User: The target is a type II toxin-antitoxin system HicA family toxin from Neptunevirus: MSRSTRPLKMKEAMQLILQNGASVTPGGKHLKVTHPLHERVFTLPRGGSNKRPTLSPGMSSELVKYLRQCKELAAV

The starting binder is this nanobody: QLQLVESGGGLVQAGGSLRLSCTASGSTYAMGWFRQGPGKEREFVAVINTKRGDTSYVDSVKGRFTISRDNAKNTLYLQMNSLKSEDTAVYYCAAGLRSNTSDFYWGKGTRVTVSS

Predicted starting complex, target first:
């Protein structure tokens, strides 16, 4: 059985986003993650003032998958 | 078929600057720059999404190179500052017509030589 992605702290998520050539911009109640070659805008919760410093395991897994796709698209 | 015309290459001393230009003959989803140094594989340098405007850079050029686009002129730029000898390469303009692919149309390239 493959291991699930460990829940990412928001700071870790931001570092991974930048390391994989993607960007984060605000978008209302959410953060938008983009890469120039990727069609999808990936959405993260802002966490609000009550803070959710750790992404859920599901959200963490989907972010890692999205970022892997971004890295693969940039590879020629 | 899409045509890409680059210009702006030349000989420059280390620490200097150059600005590359590329004019596209038609609509694009994304435009970018790749480069190939002597005896090396072609490598990604920078890309910009033509509608959203978001960008991505290879780590070795972050903080030194800036990609931009003038939508009215359908022209892509690469501002190259603090040039190093390792930046010596033929720089290729590239354009993608479709999202979620790295299938690019390529220009003929413009040579940049950085002397020590």
């Amino acid at each position: 059985m493959s291991r699930s992605t460990r829940p990412l702290k928001m700071k870790e998520a931001m570092q991974l986003i930048l390391q994989n050539g993607a960007s984060v911009t605000p978008g209302g109640k959410h953060l938008k993650v983009t890469h120039p070659l990727h069609e999808r805008v990936f959405t993260l919760p802002r966490g609000g003032s009550n803070k959710r410093p750790t992404l859920s395991p599901g959200m963490s897994s989907e972010l890692v998958k999205y970022l892997r796709q971004c890295k693969e698209l940039a590879a020629v | 078929q899409l045509q890409l015309v680059e210009s702006g290459g030349g000989l420059v001393q280390a620490g200097g600057s150059l600005r590359l230009s590329c004019t596209a003959s038609g609509s694009t989803y994304a435009m970018g720059w790749f480069r190939q140094g002597p005896g090396k594989e072609r490598e990604f340098v920078a890309v910009i999404n033509t509608k959203r405007g978001d960008t991505s850079y290879v780590d070795s050029v972050k903080g030194r190179f800036t990609i931009s686009r003038d939508n009215a002129k359908n022209t892509l730029y690469l501002q190259m500052n603090s040039l190093k000898s390792e930046d010596t390469a033929v720089y290729y303009c590239a354009a993608g017509l479709r999202s979620n692919t790295s299938d690019f149309y390529w220009g003929k390239g413009t040579r940049v030589t950085v002397s020590s």

Where do they meet?

Reply: The site centers on target residues Thr34 to Glu39, mostly a loop, flanked by Gly21, Ser23 and the chain's end, Glu72 to Val76. Numbering is sequential, not an antibody scheme. All structures and outcomes here are computed, and none is confirmed by experiment.

User: What about putting leucine in place of Val47 and glutamate in place of Ile48 in the binder?

Reply: Val47 rests against target Pro36 and Leu37, while Ile48 grazes Pro36. The variant ranks far worse and has no reliable pose. Either bulk or charge could be responsible.

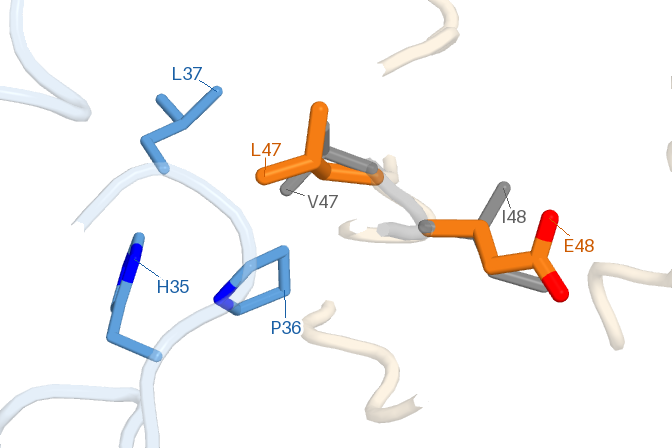
Leucine in place of Val47 and glutamate in place of Ile48, overlaid on the earlier pose, with old side chains gray, new ones orange and target His35, Pro36 and Leu37 blue. Throughout, dashed lines are the polar contacts of just the one model drawn; the description keeps to bonds found in a majority of the models.

User: And proline in place of Thr55, with asparagine in place of Ser56?

Reply: Thr55 skims the site; Ser56 contacts target Pro36 and hydrogen-bonds to the Gly21 backbone. These replacements are expected to reduce affinity sharply. No dependable pose emerges, perhaps because proline distorts the binder's backbone or asparagine fits poorly.

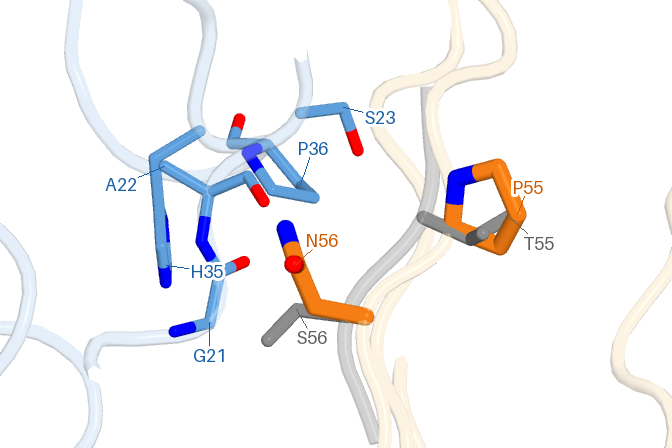
Proline in place of Thr55 and asparagine in place of Ser56, overlaid near target Gly21, Ser23 and Pro36.

User: Asparagine in place of Asp54, and arginine in place of Ser102?

Reply: Asp54 hydrogen-bonds to target Thr34 and touches Pro36; Ser102 brushes target Leu73 and Ala75. The ranking hardly moves, so the start remains the baseline. Asn54 keeps the hydrogen bond, and Arg102 bonds to the backbone of target Ala75 and Val76. Lost packing around Thr34 may offset that gain.

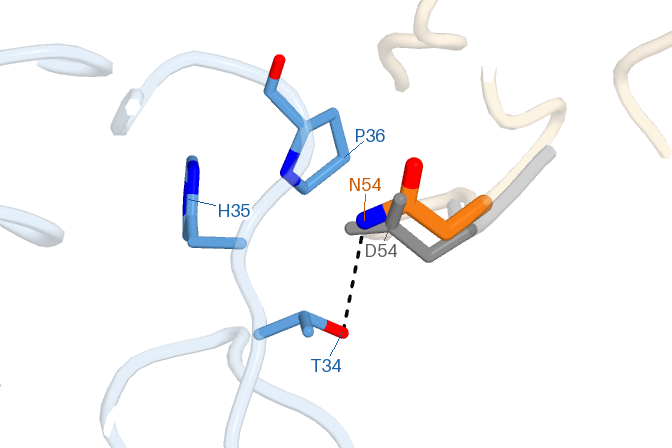
Asparagine in place of Asp54, beside target Thr34 and Pro36.

User: How do leucine in place of Ile48 and tryptophan in place of Thr101 fare?

Reply: The originals only graze target Pro36 and Leu73, respectively. This round ranks worse, with the binder's placement uncertain. Such faint contacts do not explain it.

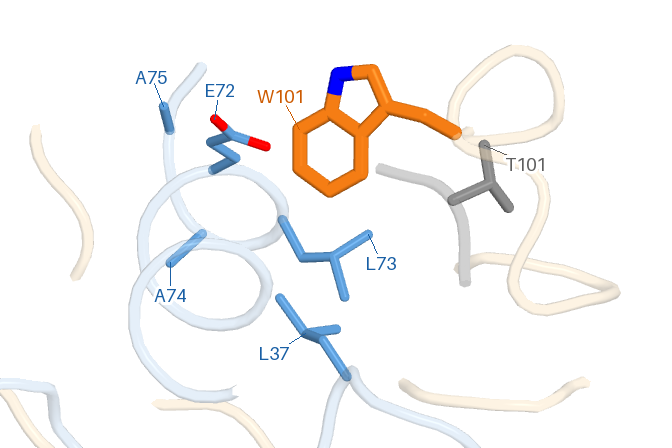
Tryptophan in place of Thr101, near target Leu37 and Leu73.

User: Proline in place of Ser99, plus tryptophan in place of Phe104?

Reply: Ser99 hydrogen-bonds to target Glu39, and Phe104 lies against target Leu37. The pair is expected to enhance affinity greatly and becomes the baseline. Pro99 contacts Glu39 without the hydrogen bond, Trp104 covers Leu37, and binder Asn100 gains a bond to target His38. Proline may stiffen the binder's loop and the larger ring may bury leucine better, but their contributions cannot be separated.

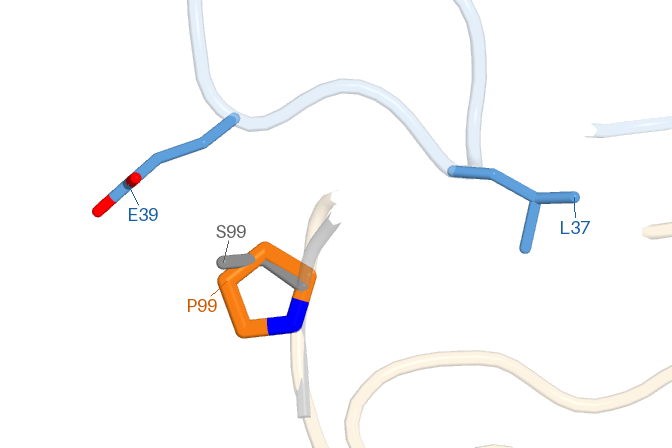
Proline in place of Ser99, with target Leu37 and Glu39.

User: What does threonine in place of Arg52 do?

Reply: Arg52 lies along target Thr34 and hydrogen-bonds to the backbone of His35 and His38. With threonine, the design ranks far worse and lacks a trustworthy pose. The short side chain probably cannot reach those backbone oxygens.

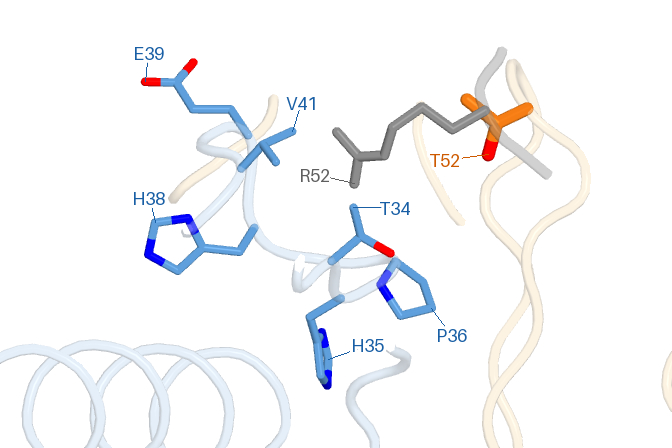
Threonine in place of Arg52, facing target Thr34, His35 and His38.

User: Glutamine in place of Ala30, with leucine in place of Val47?

Reply: Both originals meet target Pro36 and Leu37, Ala30 only lightly. A large reduction in affinity is expected, and no clear pose forms. Leu47 again accompanies a loss, suggesting crowding, though neither round isolates it.

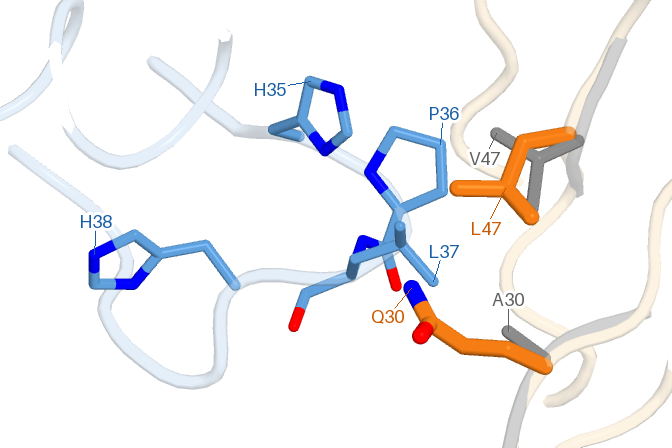
Glutamine in place of Ala30 and leucine in place of Val47, overlaid near target Pro36 and Leu37.

User: Tyrosine in place of Asp54, and leucine in place of Thr55?

Reply: Asp54 bonds to target Thr34, while Thr55 skims target Gly21, Ser23 and Pro36. The result ranks far worse, its pose unresolved. The ring may be too bulky beside Thr34, although leucine could contribute.

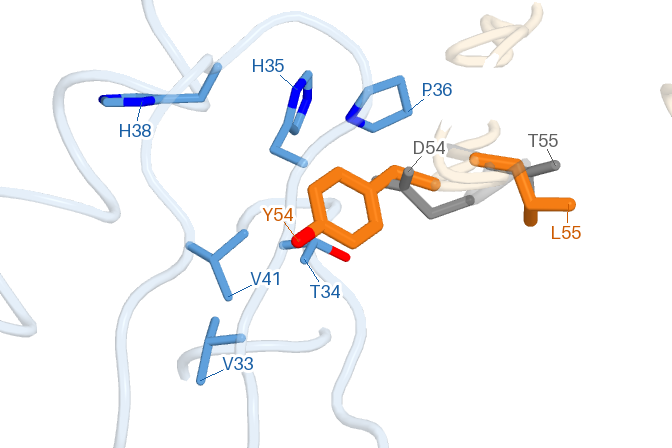
Tyrosine in place of Asp54 and leucine in place of Thr55, overlaid near target Thr34 and Pro36.

User: What about alanine in place of Val47?

Reply: Valine touches target Pro36 and Leu37. Predicted affinity is essentially unchanged, and the baseline keeps valine. Alanine reaches only Pro36 and nearby packing shifts, so contact with Leu37 seems dispensable here.

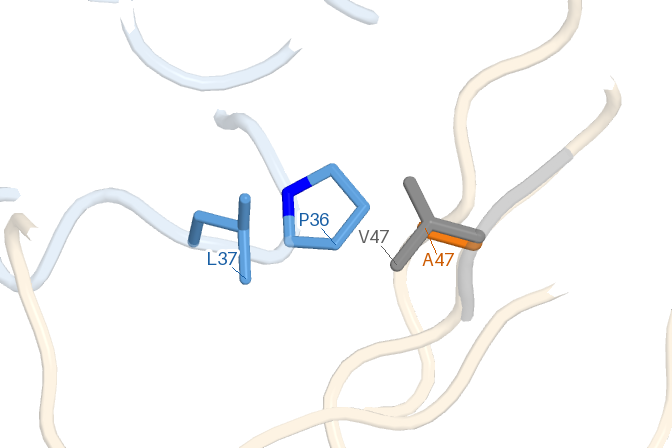
Alanine in place of Val47, beside target Pro36 and Leu37.

User: Glutamate in place of Asp54, with valine in place of Thr101?

Reply: Asp54 engages target Thr34 and Pro36; Thr101 just reaches target Leu73. This combination ranks far worse and cannot be placed reliably. Glutamate's extra length might disturb the fit, but valine may matter too.

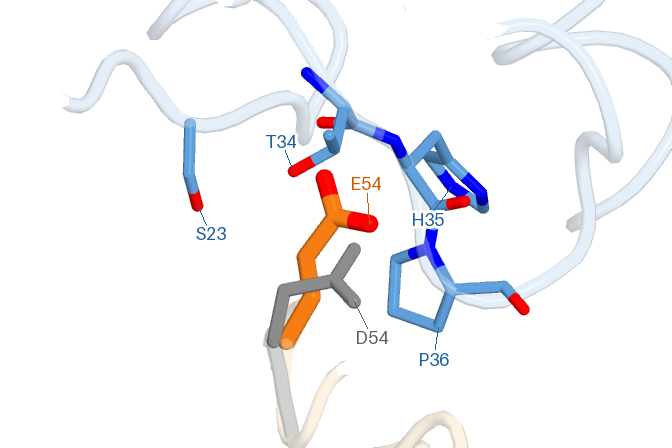
Glutamate in place of Asp54, overlaid near target Thr34 and Pro36.

User: Arginine in place of Tyr29, and tyrosine in place of Ser56?

Reply: Tyr29 leans on target Leu37; Ser56 nestles against target Gly21 and Pro36. The replacements are expected to reduce affinity greatly, leaving no credible pose. Lost aromatic packing and crowding at serine's position are both plausible causes.

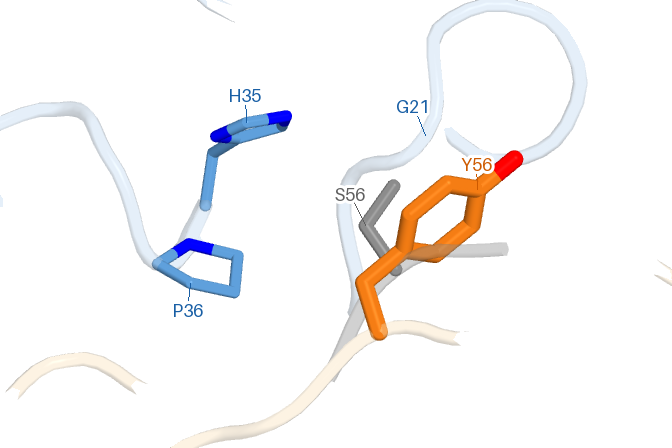
Tyrosine in place of Ser56, near target Gly21 and Pro36.

User: Leucine in place of Asp54, plus tyrosine in place of Ser102?

Reply: Asp54 bonds to target Thr34, and Ser102 brushes the target's tail. The variant ranks far worse, with no settled pose. Leucine's side chain cannot hydrogen-bond, which may account for part of the loss.

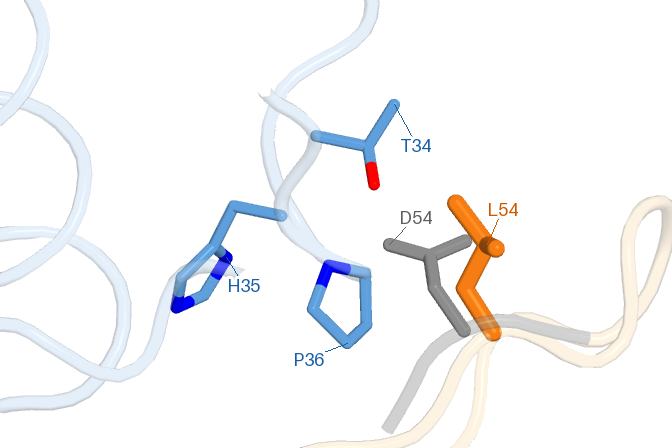
Leucine in place of Asp54, beside target Thr34 and Pro36.

User: How does valine in place of Gly96 fare?

Reply: Gly96 has no consistent contact with the target. Valine ranks better and joins the baseline. It only grazes target Leu37, while binder Ser102 gains a hydrogen bond to the backbone of target Leu73. Replacing flexible glycine may steady the binder's loop.

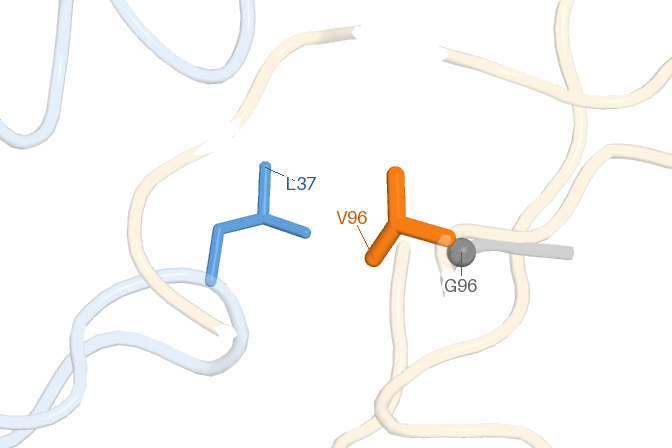
Valine in place of Gly96, near target Leu37.

User: Threonine in place of Tyr29, with asparagine in place of Ser102?

Reply: Tyr29 covers target Leu37, and Ser102 has that backbone bond. This pair is expected to reduce affinity. Asn102 touches target Leu73 and bonds to the Glu72 and Ala75 backbone, but Thr29 makes no lasting contact. Losing the ring probably outweighs the new bonds.

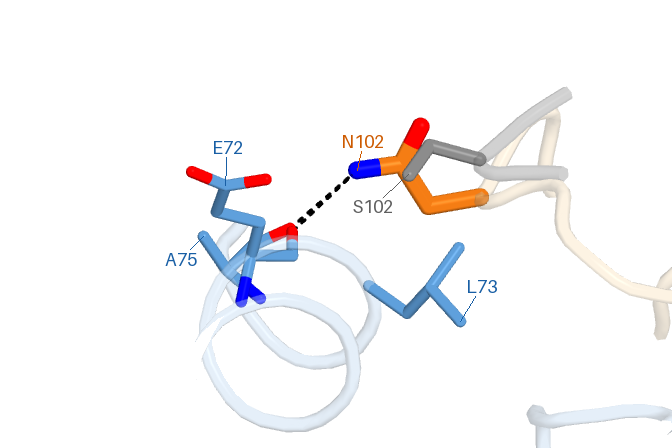
Asparagine in place of Ser102, with target Glu72, Leu73 and Ala75.

User: Serine in place of Ala30, and glutamate in place of Asp54?

Reply: Ala30 skims target Pro36 and Leu37; Asp54 meets target Thr34 and Pro36. The round ranks worse. Ser30 bonds to Pro36's backbone, while Glu54 keeps the Thr34 bond but stops packing against Pro36. Glutamate can therefore fit, though that shift or burying serine's hydroxyl may carry a cost.

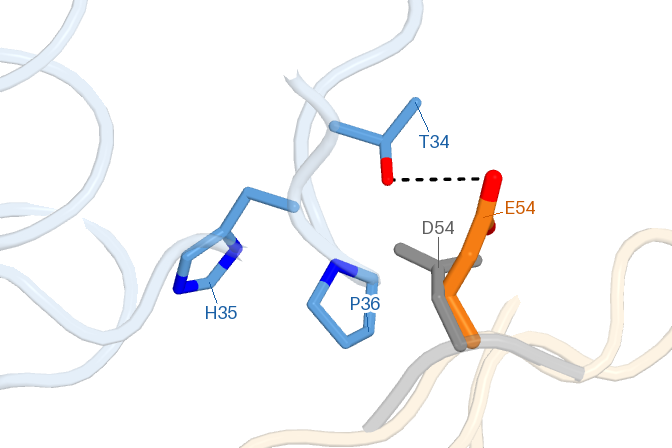
Glutamate in place of Asp54, beside target Thr34 and Pro36.

User: And arginine in place of Tyr29 by itself?

Reply: Tyrosine rests on target Leu37, and its replacement ranks worse. Arginine only brushes target Pro36, His38 and Glu39. Binder Arg52 gains a bond to target Glu39's backbone, but binder Asn100 and Ser102 lose theirs to His38 and Leu73. An aromatic ring likely suits nonpolar leucine better.

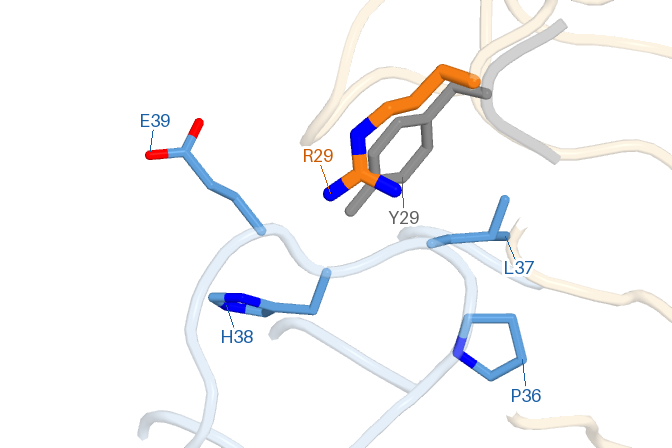
Arginine in place of Tyr29, near target Pro36 through Glu39.

User: What about tyrosine in place of Asn49?

Reply: Asn49 sits against target Pro36 and hydrogen-bonds to its backbone. Tyrosine is expected to reduce affinity severely, and the pose becomes uncertain. Its ring probably cannot fit where the compact amide does.

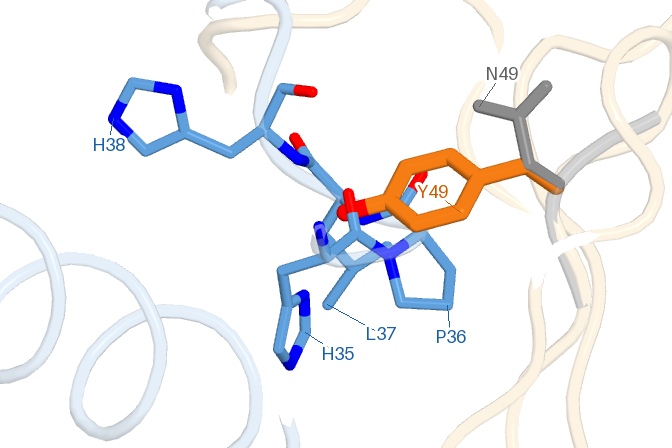
Tyrosine in place of Asn49, overlaid near target Pro36 and Leu37.

User: Which design ranks best overall?

Reply: The one carrying Val96, Pro99 and Trp104: QLQLVESGGGLVQAGGSLRLSCTASGSTYAMGWFRQGPGKEREFVAVINTKRGDTSYVDSVKGRFTISRDNAKNTLYLQMNSLKSEDTAVYYCAAVLRPNTSDWYWGKGTRVTVSS

It ranks far better than the start, with a moderately confident predicted interface.

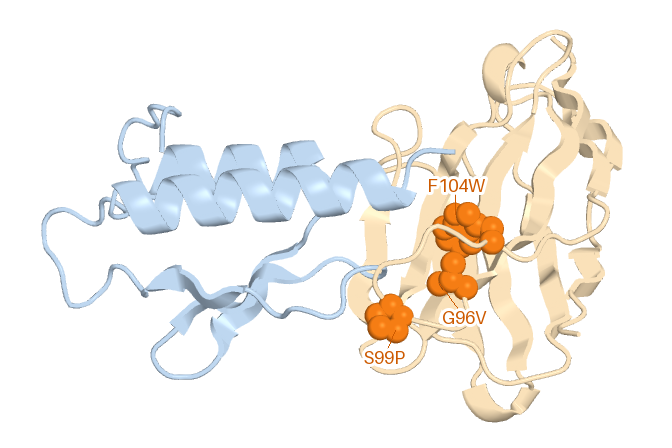
The whole complex, with the target pale blue, the binder pale orange and side chains differing from the start as orange spheres.

User: What does this target want from a binder?

Reply: The predictions favor hydrogen bonds to the target loop's backbone, combined with nonpolar cover for Pro36 and Leu37. On the binder, long Arg52, compact Asn49 and Asn100 supply those bonds, although Asn100 is never varied. Aromatic Tyr29 and Trp104 cover the leucine.

Short polar side chains suit binder positions 54 and 56, facing target Thr34 and Gly21, and position 47 accepts valine or alanine. Val96 and the pairing of Pro99 with Trp104 are favored, possibly because they firm up the binder's loop.

The predictions argue against shortening Arg52, putting a ring at 49 or giving up the ring at 29. Bulk at 47, 54 and 56 also looks unfavorable, though that evidence comes from paired replacements. Extra hydrogen bonds to the target's tail do not guarantee a better rank.